The site on the DUF559 domain-containing protein from a Flavobacteriaceae bacterium posed a problem of mixed chemistry: exposed aromatic and aliphatic side chains lay among charged ones, and a binder had to accommodate both. The starting design was a 70-residue minibinder that contacted it mainly through two helices. All structures and effects here are computational, with prediction rather than an assay deciding each outcome.

Target sequence: MRNRSQLELKFILLWKEVEGQPLCEEHRFHEKRKWRFDFAHIEAKVAIEIEGGIWNQSRHTKAVGYIKDCEKYNTALFNGWAVIRLPSHWITEEVLLSVKKLIEERCQTSTQNTGQAP

Starting binder: PTAEELEARIKSQKKYINGQLKYMNGLLEEDKLDGAEKANVRETIDALEQFLAIMDENAREWRAKIKAAQ

Co-folded model of the target and the binder:
């Protein structure tokens, strides 16, 4: 069982406070690889990854873990996912409201399926 | 947030997203992707460009809130 980090809990609580859309936790996006997004809105194809550190990050970009994450994120891109990566200091009301609005707008652009046009 | 904190955060976010956009456009220019992959990359580019526009709109709202609290 994967324990939620303190940062993931902070995101969840603030996402509820801004009345964000329901998100799928630990979403698998690849049939063969065990890659997961921390949170995902499947219809909008918006993923949210909580970064477990601050981007003071030259050391992290050289680790094997970062190489695997680059492959993961490239594959997500090739499958049409917009991946929003949030370091600790970006888990804030204004950032989450921007993500909420992105999801809203991407759902609205499916006008033939939802029946509403501007 | 203070005005200074807001502007620093916006600047950092835009730099990060613009870096992703540059990478994705580079992938399209290399023409090594199949048609479905190209369409998906273009859709992601559109989403991130939308996100940049949304951040600008929300920044205006937050700037107004900070000014009104003075």
């Amino acid at each position: 069982m994967r324990n939620r980090s303190q940062l993931e809990l902070k995101f969840i609580l603030l996402w509820k406070e801004v009345e964000g859309q329901p998100l799928c936790e630990e979403h698998r996006f690849h049939e063969k690889r065990k890659w997961r997004f921390d949170f995902a809105h499947i219809e909008a194809k918006v993923a949210i990854e909580i970064e477990g550190g601050i981007w003071n990050q030259s050391r992290h970009t050289k680790a094997v873990g970062y190489i695997k994450d680059c492959e993961k994120y490239n594959t997500a891109l090739f499958n049409g996912w917009a991946v929003i990566r949030l370091p600790s200091h970006w888990i804030t009301e204004e950032v989450l409201l921007s993500v909420k609005k992105l999801i809203e707008e991407r759902c609205q652009t499916s006008t033939q399926n939802t029946g509403q046009a501007p | 947030p203070t005005a200074e904190e807001l502007e620093a955060r916006i600047k950092s976010q835009k730099k990060y997203i613009n870096g992703q956009l540059k990478y994705m456009n580079g992938l399209l220019e290399e023409d090594k992707l199949d048609g479905a992959e190209k369409a998906n990359v273009r859709e992601t580019i559109d989403a991130l460009e939308q996100f940049l526009a949304i951040m600008d709109e929300n920044a205006r709202e937050w700037r107004a809130k900070i000014k009104a609290a003075q």

Each variant was built on, and compared with, the best design so far, called the incumbent.

## Variant 1

Mutating arginine 9 to valine and alanine 47 to leucine gave much poorer predicted binding. Binder Arg9 had formed a salt bridge with target Glu94, hydrogen-bonded to the His89 backbone and lain against Trp90. Valine can make neither polar interaction. The binder adopted a different pose, with Leu47 meeting target Val64 and Ile67, whereas Ala47 had met Arg106.

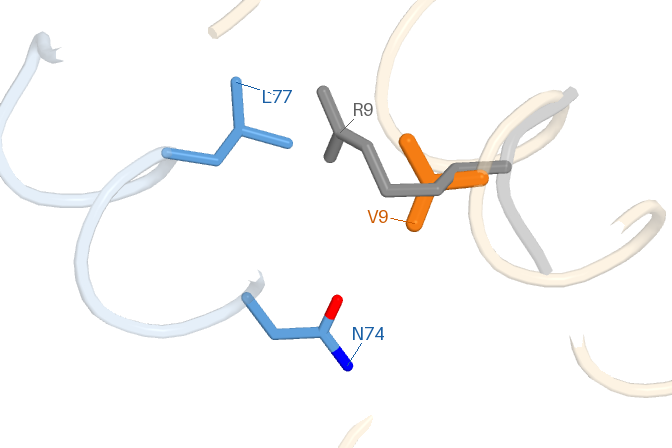
Arginine 9 to valine near target Asn74 and Leu77, with the old binder overlaid on the new pose (old side chain gray, new orange, target residues blue). In every panel, a dashed line is a polar contact in that particular model; the discussion ignores those that don't recur across predictions.

## Variant 2

For the variant changing arginine 9 to phenylalanine, leucine 48 to valine and glutamine 50 to methionine, predicted affinity fell steeply. No reliable complex emerged. Losing the polar groups of Arg9 and of Gln50, which had hydrogen-bonded to target Glu105, was a plausible cause.

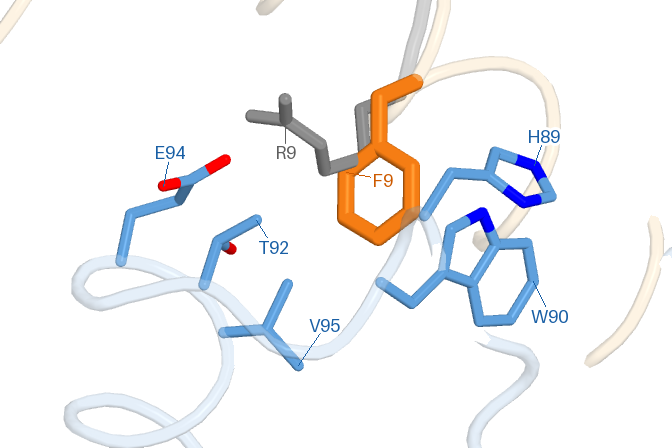
Arginine 9 to phenylalanine, overlaid on the earlier pose beside target His89, Trp90 and Glu94.

## Variant 3

The binder with glutamine 13 mutated to leucine was a stronger predicted hit and became the incumbent. In the first helix, glutamine had touched target Trp90, whereas leucine also reached Val95. A nonpolar side chain probably suited this hydrophobic patch better than an amide.

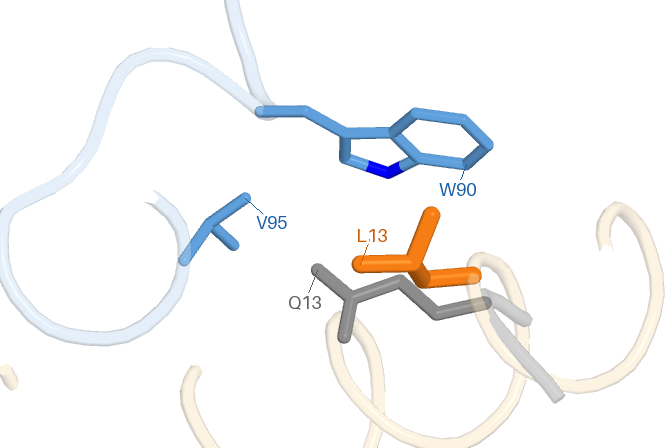
Glutamine 13 to leucine, with target Trp90 and Val95.

## Variant 4

Once the binder acquired asparagine 40 to glycine, threonine 44 to valine and arginine 60 to glutamate, the modelled complex was more stable, and all three were carried forward. In the second helix, Val44 gave up threonine's hydrogen bond to the target Trp81 backbone but nestled against Leu77, Gly80, Trp81 and Ala82. Gly40 lost the bond to the target Phe78 backbone, and position 60 remained off the interface. Binder Glu37 gained contact with Phe78, and binder Asp46 paired with Arg106. Better nonpolar packing may have outweighed the lost bonds, though no mutation was isolated.

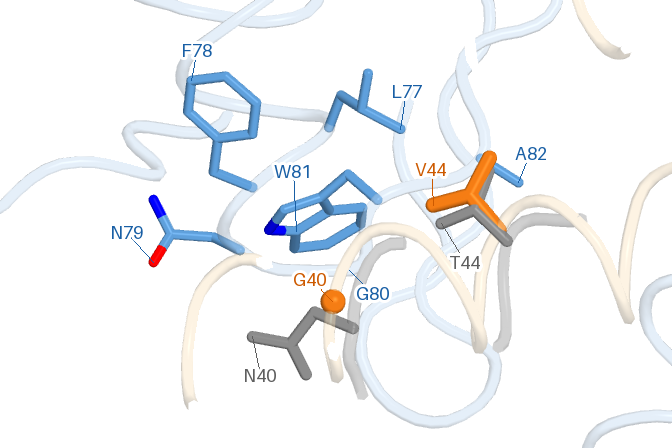
Threonine 44 to valine and asparagine 40 to glycine, with target Leu77 through Ala82.

## Variant 5

Binding was next examined for tryptophan 62 to lysine, and the prediction was a large loss. The indole had covered target Glu93, Glu94 and Leu97, while lysine only grazed Glu94, and binder Arg9 lost its bond to His89. Despite the nearby acids, a broad ring apparently served better than a positive charge.

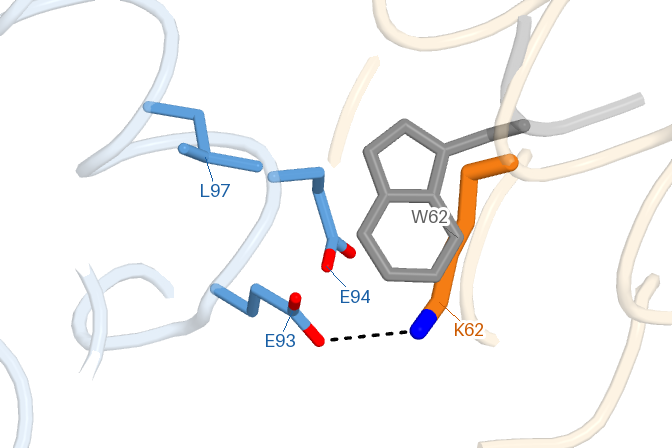
Tryptophan 62 to lysine, with target Glu93, Glu94 and Leu97.

## Variant 6

Substituting tyrosine 16 to tryptophan and leucine 48 to valine sharply reduced predicted affinity. Binder Trp16 kept contact with target Trp90 and added Arg85, while Val48 lost leucine's marginal contact with Ile84. Bonds to target His89 and Arg106 disappeared elsewhere, suggesting that the larger ring or the smaller aliphatic residue had disturbed the fit.

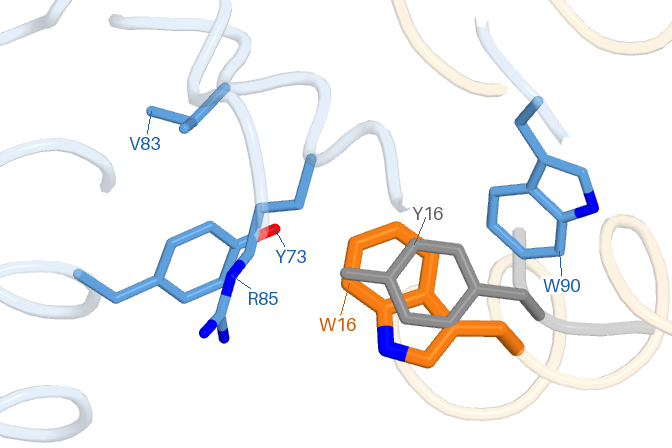
Tyrosine 16 to tryptophan, with target Arg85 and Trp90.

## Variant 7

Mutating alanine 47 to valine led to poorer predicted binding. Alanine had touched target Arg106, and valine added Ala82 and Leu102, so the contacts did not explain the decline. Crowding, or valine's weaker preference for helices, may have contributed.

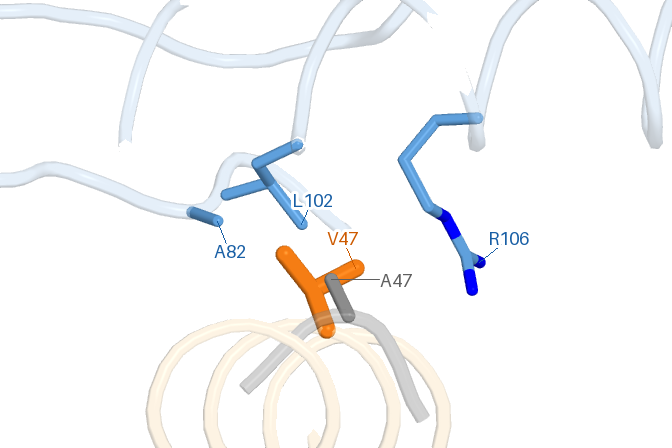
Alanine 47 to valine, with target Ala82, Leu102 and Arg106.

## Variant 8

For the isoleucine 54 to tyrosine variant, predicted affinity dropped far below the incumbent's. Isoleucine had fitted among Ser98, Lys101, Leu102 and Glu105 along a target helix. The variant could not be placed with confidence, perhaps because the long, rigid ring exceeded that space.

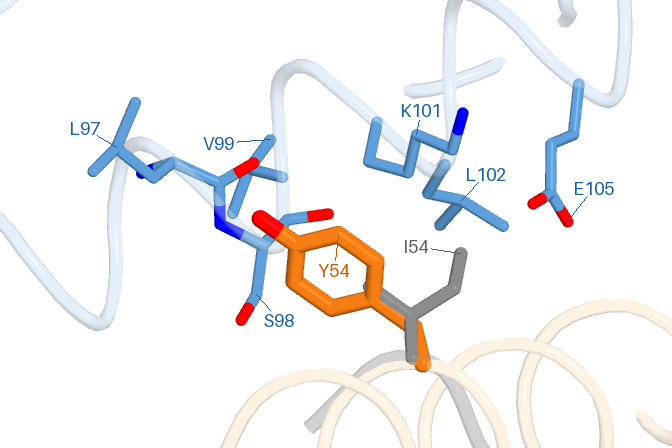
Isoleucine 54 to tyrosine, overlaid on the earlier pose beside target Ser98, Lys101, Leu102 and Glu105.

## Variant 9

The binder with glutamine 50 to leucine and methionine 55 to glutamine was predicted to be comparable to the incumbent, which stayed. Leu50 traded a hydrogen bond to target Arg106 for packing against Leu102 and Glu105. Gln55 hydrogen-bonded to target Glu94 and Ser98, where methionine had made little contact, but binder Glu43 and Asp46 lost their salt bridges to Arg106. Gains and losses may have cancelled.

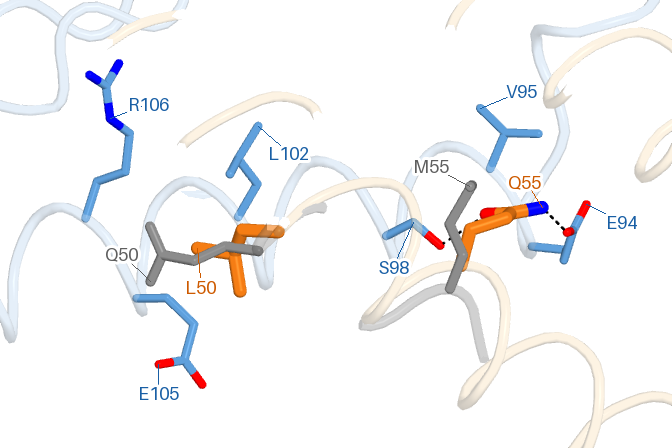
Glutamine 50 to leucine and methionine 55 to glutamine, with target Glu94, Ser98, Leu102, Glu105 and Arg106.

## Variant 10

With methionine 24 mutated to proline, the complex was expected to be far less stable. Methionine had rested against target Leu77, and the variant had no dependable placement. Proline lacks a backbone amide hydrogen and probably disrupted the first helix.

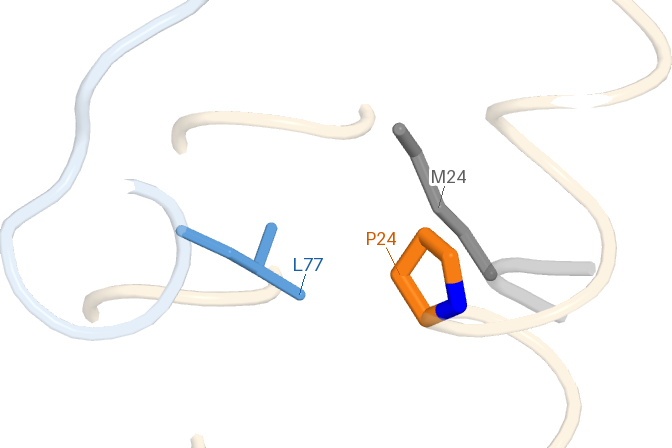
Methionine 24 to proline, with target Leu77.

## Variant 11

Combining arginine 9 to leucine, leucine 33 to phenylalanine and phenylalanine 51 to tryptophan produced a large loss in predicted binding, with no credible pose. Arg9's polar bonds were again removed. Tryptophan may also have overfilled the space Phe51 had occupied among target Ile84, Ser98, Val99 and Leu102.

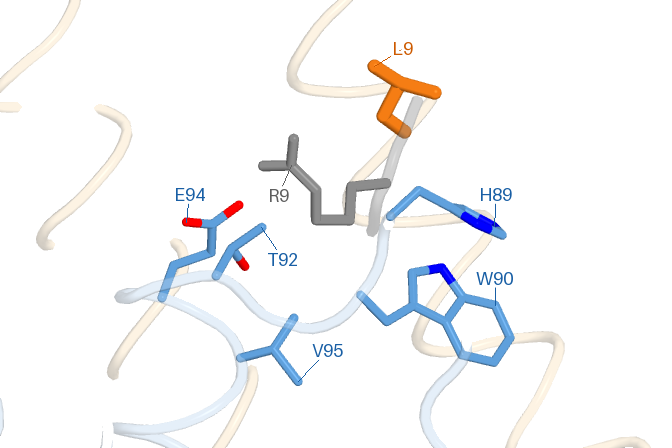
Arginine 9 to leucine, overlaid on the earlier pose beside target His89, Trp90 and Glu94.

## Variant 12

The leucine 48 to glycine substitution greatly reduced predicted affinity and left the pose uncertain. Leucine had only brushed target Ile84, too little to explain the effect. It may instead have supported the binder's own fold, consistent with the declines in both Val48 variants.

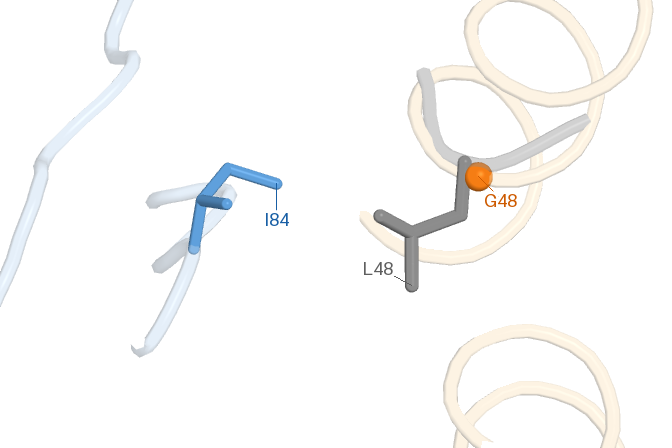
Leucine 48 to glycine, overlaid on the earlier pose beside target Ile84.

## Variant 13

Mutating leucine 13 to methionine and leucine 27 to tyrosine improved predicted binding, and both entered the incumbent. Met13 retained the contacts with target Trp90 and Val95. Where Leu27 had scarcely reached the target, tyrosine lay against Phe78 and hydrogen-bonded to Asn74, a pairing suited to a ring bearing a hydroxyl. Binder Tyr16 also gained target Trp55. The mutations were not tested separately.

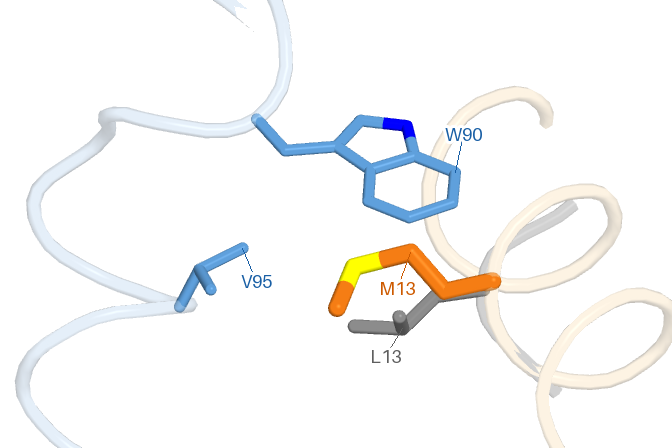
Leucine 13 to methionine, with target Trp90 and Val95.

## Variant 14

For the variant changing tyrosine 23 to aspartate, methionine 24 to leucine and glutamine 50 to arginine, predicted affinity fell. Tyr23 had contacted target Ile67 and hydrogen-bonded to Asn74 and the Lys68 backbone, but the short aspartate merely skimmed Ile67. Leu24 kept target Leu77. Arg50 paired with target Glu105 while the salt bridges to Arg106 vanished, and evidently did not offset the losses.

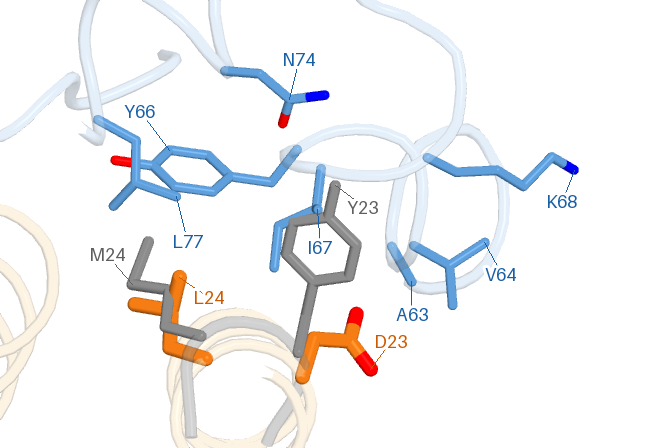
Tyrosine 23 to aspartate and methionine 24 to leucine, with target Ile67, Lys68, Asn74 and Leu77.

## Variant 15

The binder with serine 12 to tryptophan, tyrosine 16 to glutamate and leucine 33 to phenylalanine was a far weaker predicted hit. Trp12 touched target Trp90 without serine's hydrogen bond, and Phe33, in the loop, kept target Phe78. Glu16 largely lost tyrosine's contacts with target Trp55 and Trp90, probably being a poor match for these aromatic neighbours.

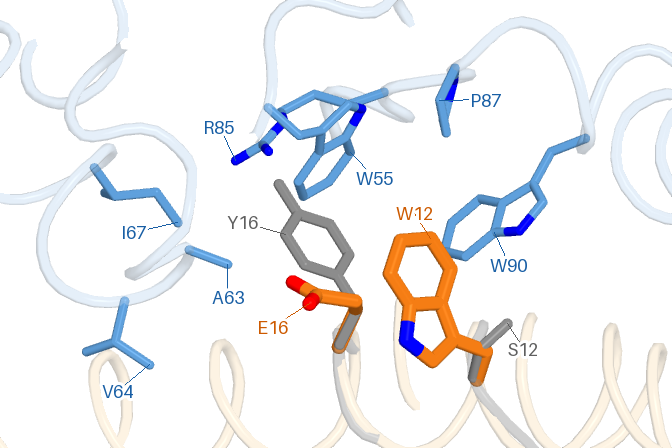
Tyrosine 16 to glutamate and serine 12 to tryptophan, with target Trp55, Ala63 and Trp90.

## Variant 16

After tyrosine 16 to leucine and valine 44 to alanine, the modelled complex was less stable. Leu16 held target Trp90 but lost Trp55, and Ala44 retained only Gly80 among valine's partners. Both smaller side chains covered less surface, so either could have contributed.

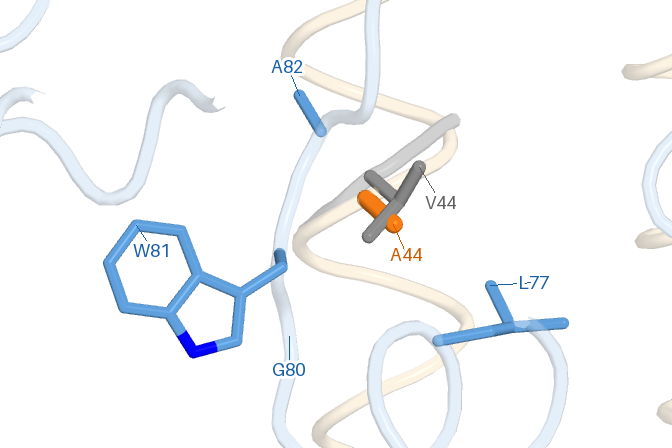
Valine 44 to alanine, with target Leu77, Gly80, Trp81 and Ala82.

## Variant 17

Methionine 13 to glutamate, tyrosine 27 to arginine and asparagine 58 to histidine together gave a large loss in predicted binding. No trustworthy pose was obtained. Placing charges where the binder had met target Trp90, Val95 and Phe78 was probably unfavorable, as may have been replacing Asn58, which had hydrogen-bonded to Ser98.

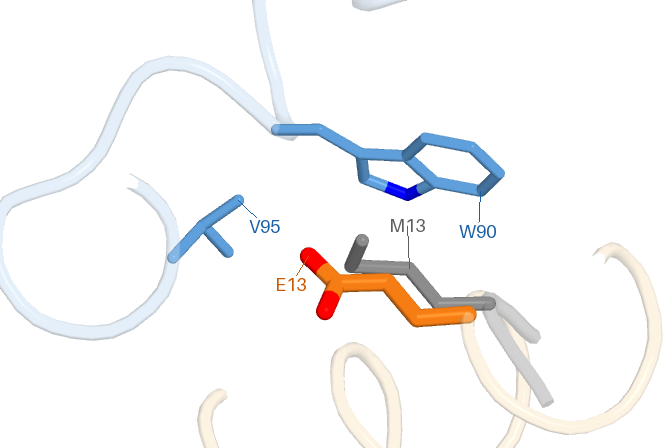
Methionine 13 to glutamate, overlaid on the earlier pose beside target Trp90 and Val95.

## The final design

Variant 13 was the best overall, with a confidently modelled interface and far better predicted binding than the start. It carried Met13, Tyr27, Gly40, Val44 and Glu60.

Final binder: PTAEELEARIKSMKKYINGQLKYMNGYLEEDKLDGAEKAGVREVIDALEQFLAIMDENAEEWRAKIKAAQ

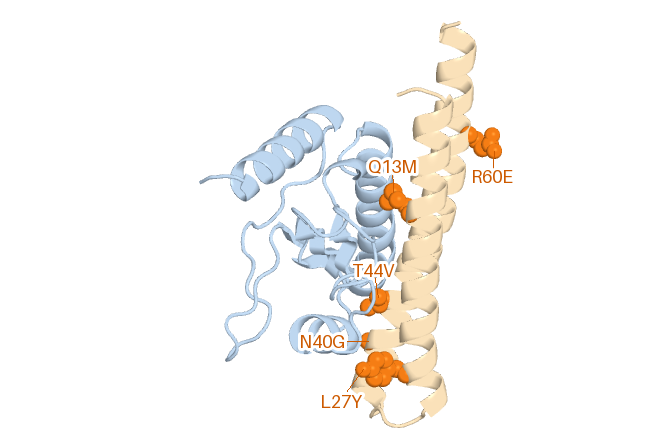
The final complex, with the target pale blue, the binder pale orange and side chains that differ from the start as orange spheres.

The predictions favored nonpolar coverage bordered by polar bonds. Around target Trp90, they favored Arg9 bonded to His89 and Glu94, leucine or methionine at binder position 13, and Tyr16 reaching Trp55. Target Asn74, Leu77 and Phe78 were best served by binder Tyr23, Tyr27 and Val44. Along the target helix from Glu93 to Arg106, the preferred binder residues were a small Ala47, hydrophobic Phe51 and Ile54, and a broad Trp62. Support for positions changed only in combination was less direct.

The predictions disfavored nonpolar replacements for Arg9, charges on the aromatic patches, extra bulk at positions 47 and 54, proline within the first helix and shrinking Leu48, despite its slight contact with the target.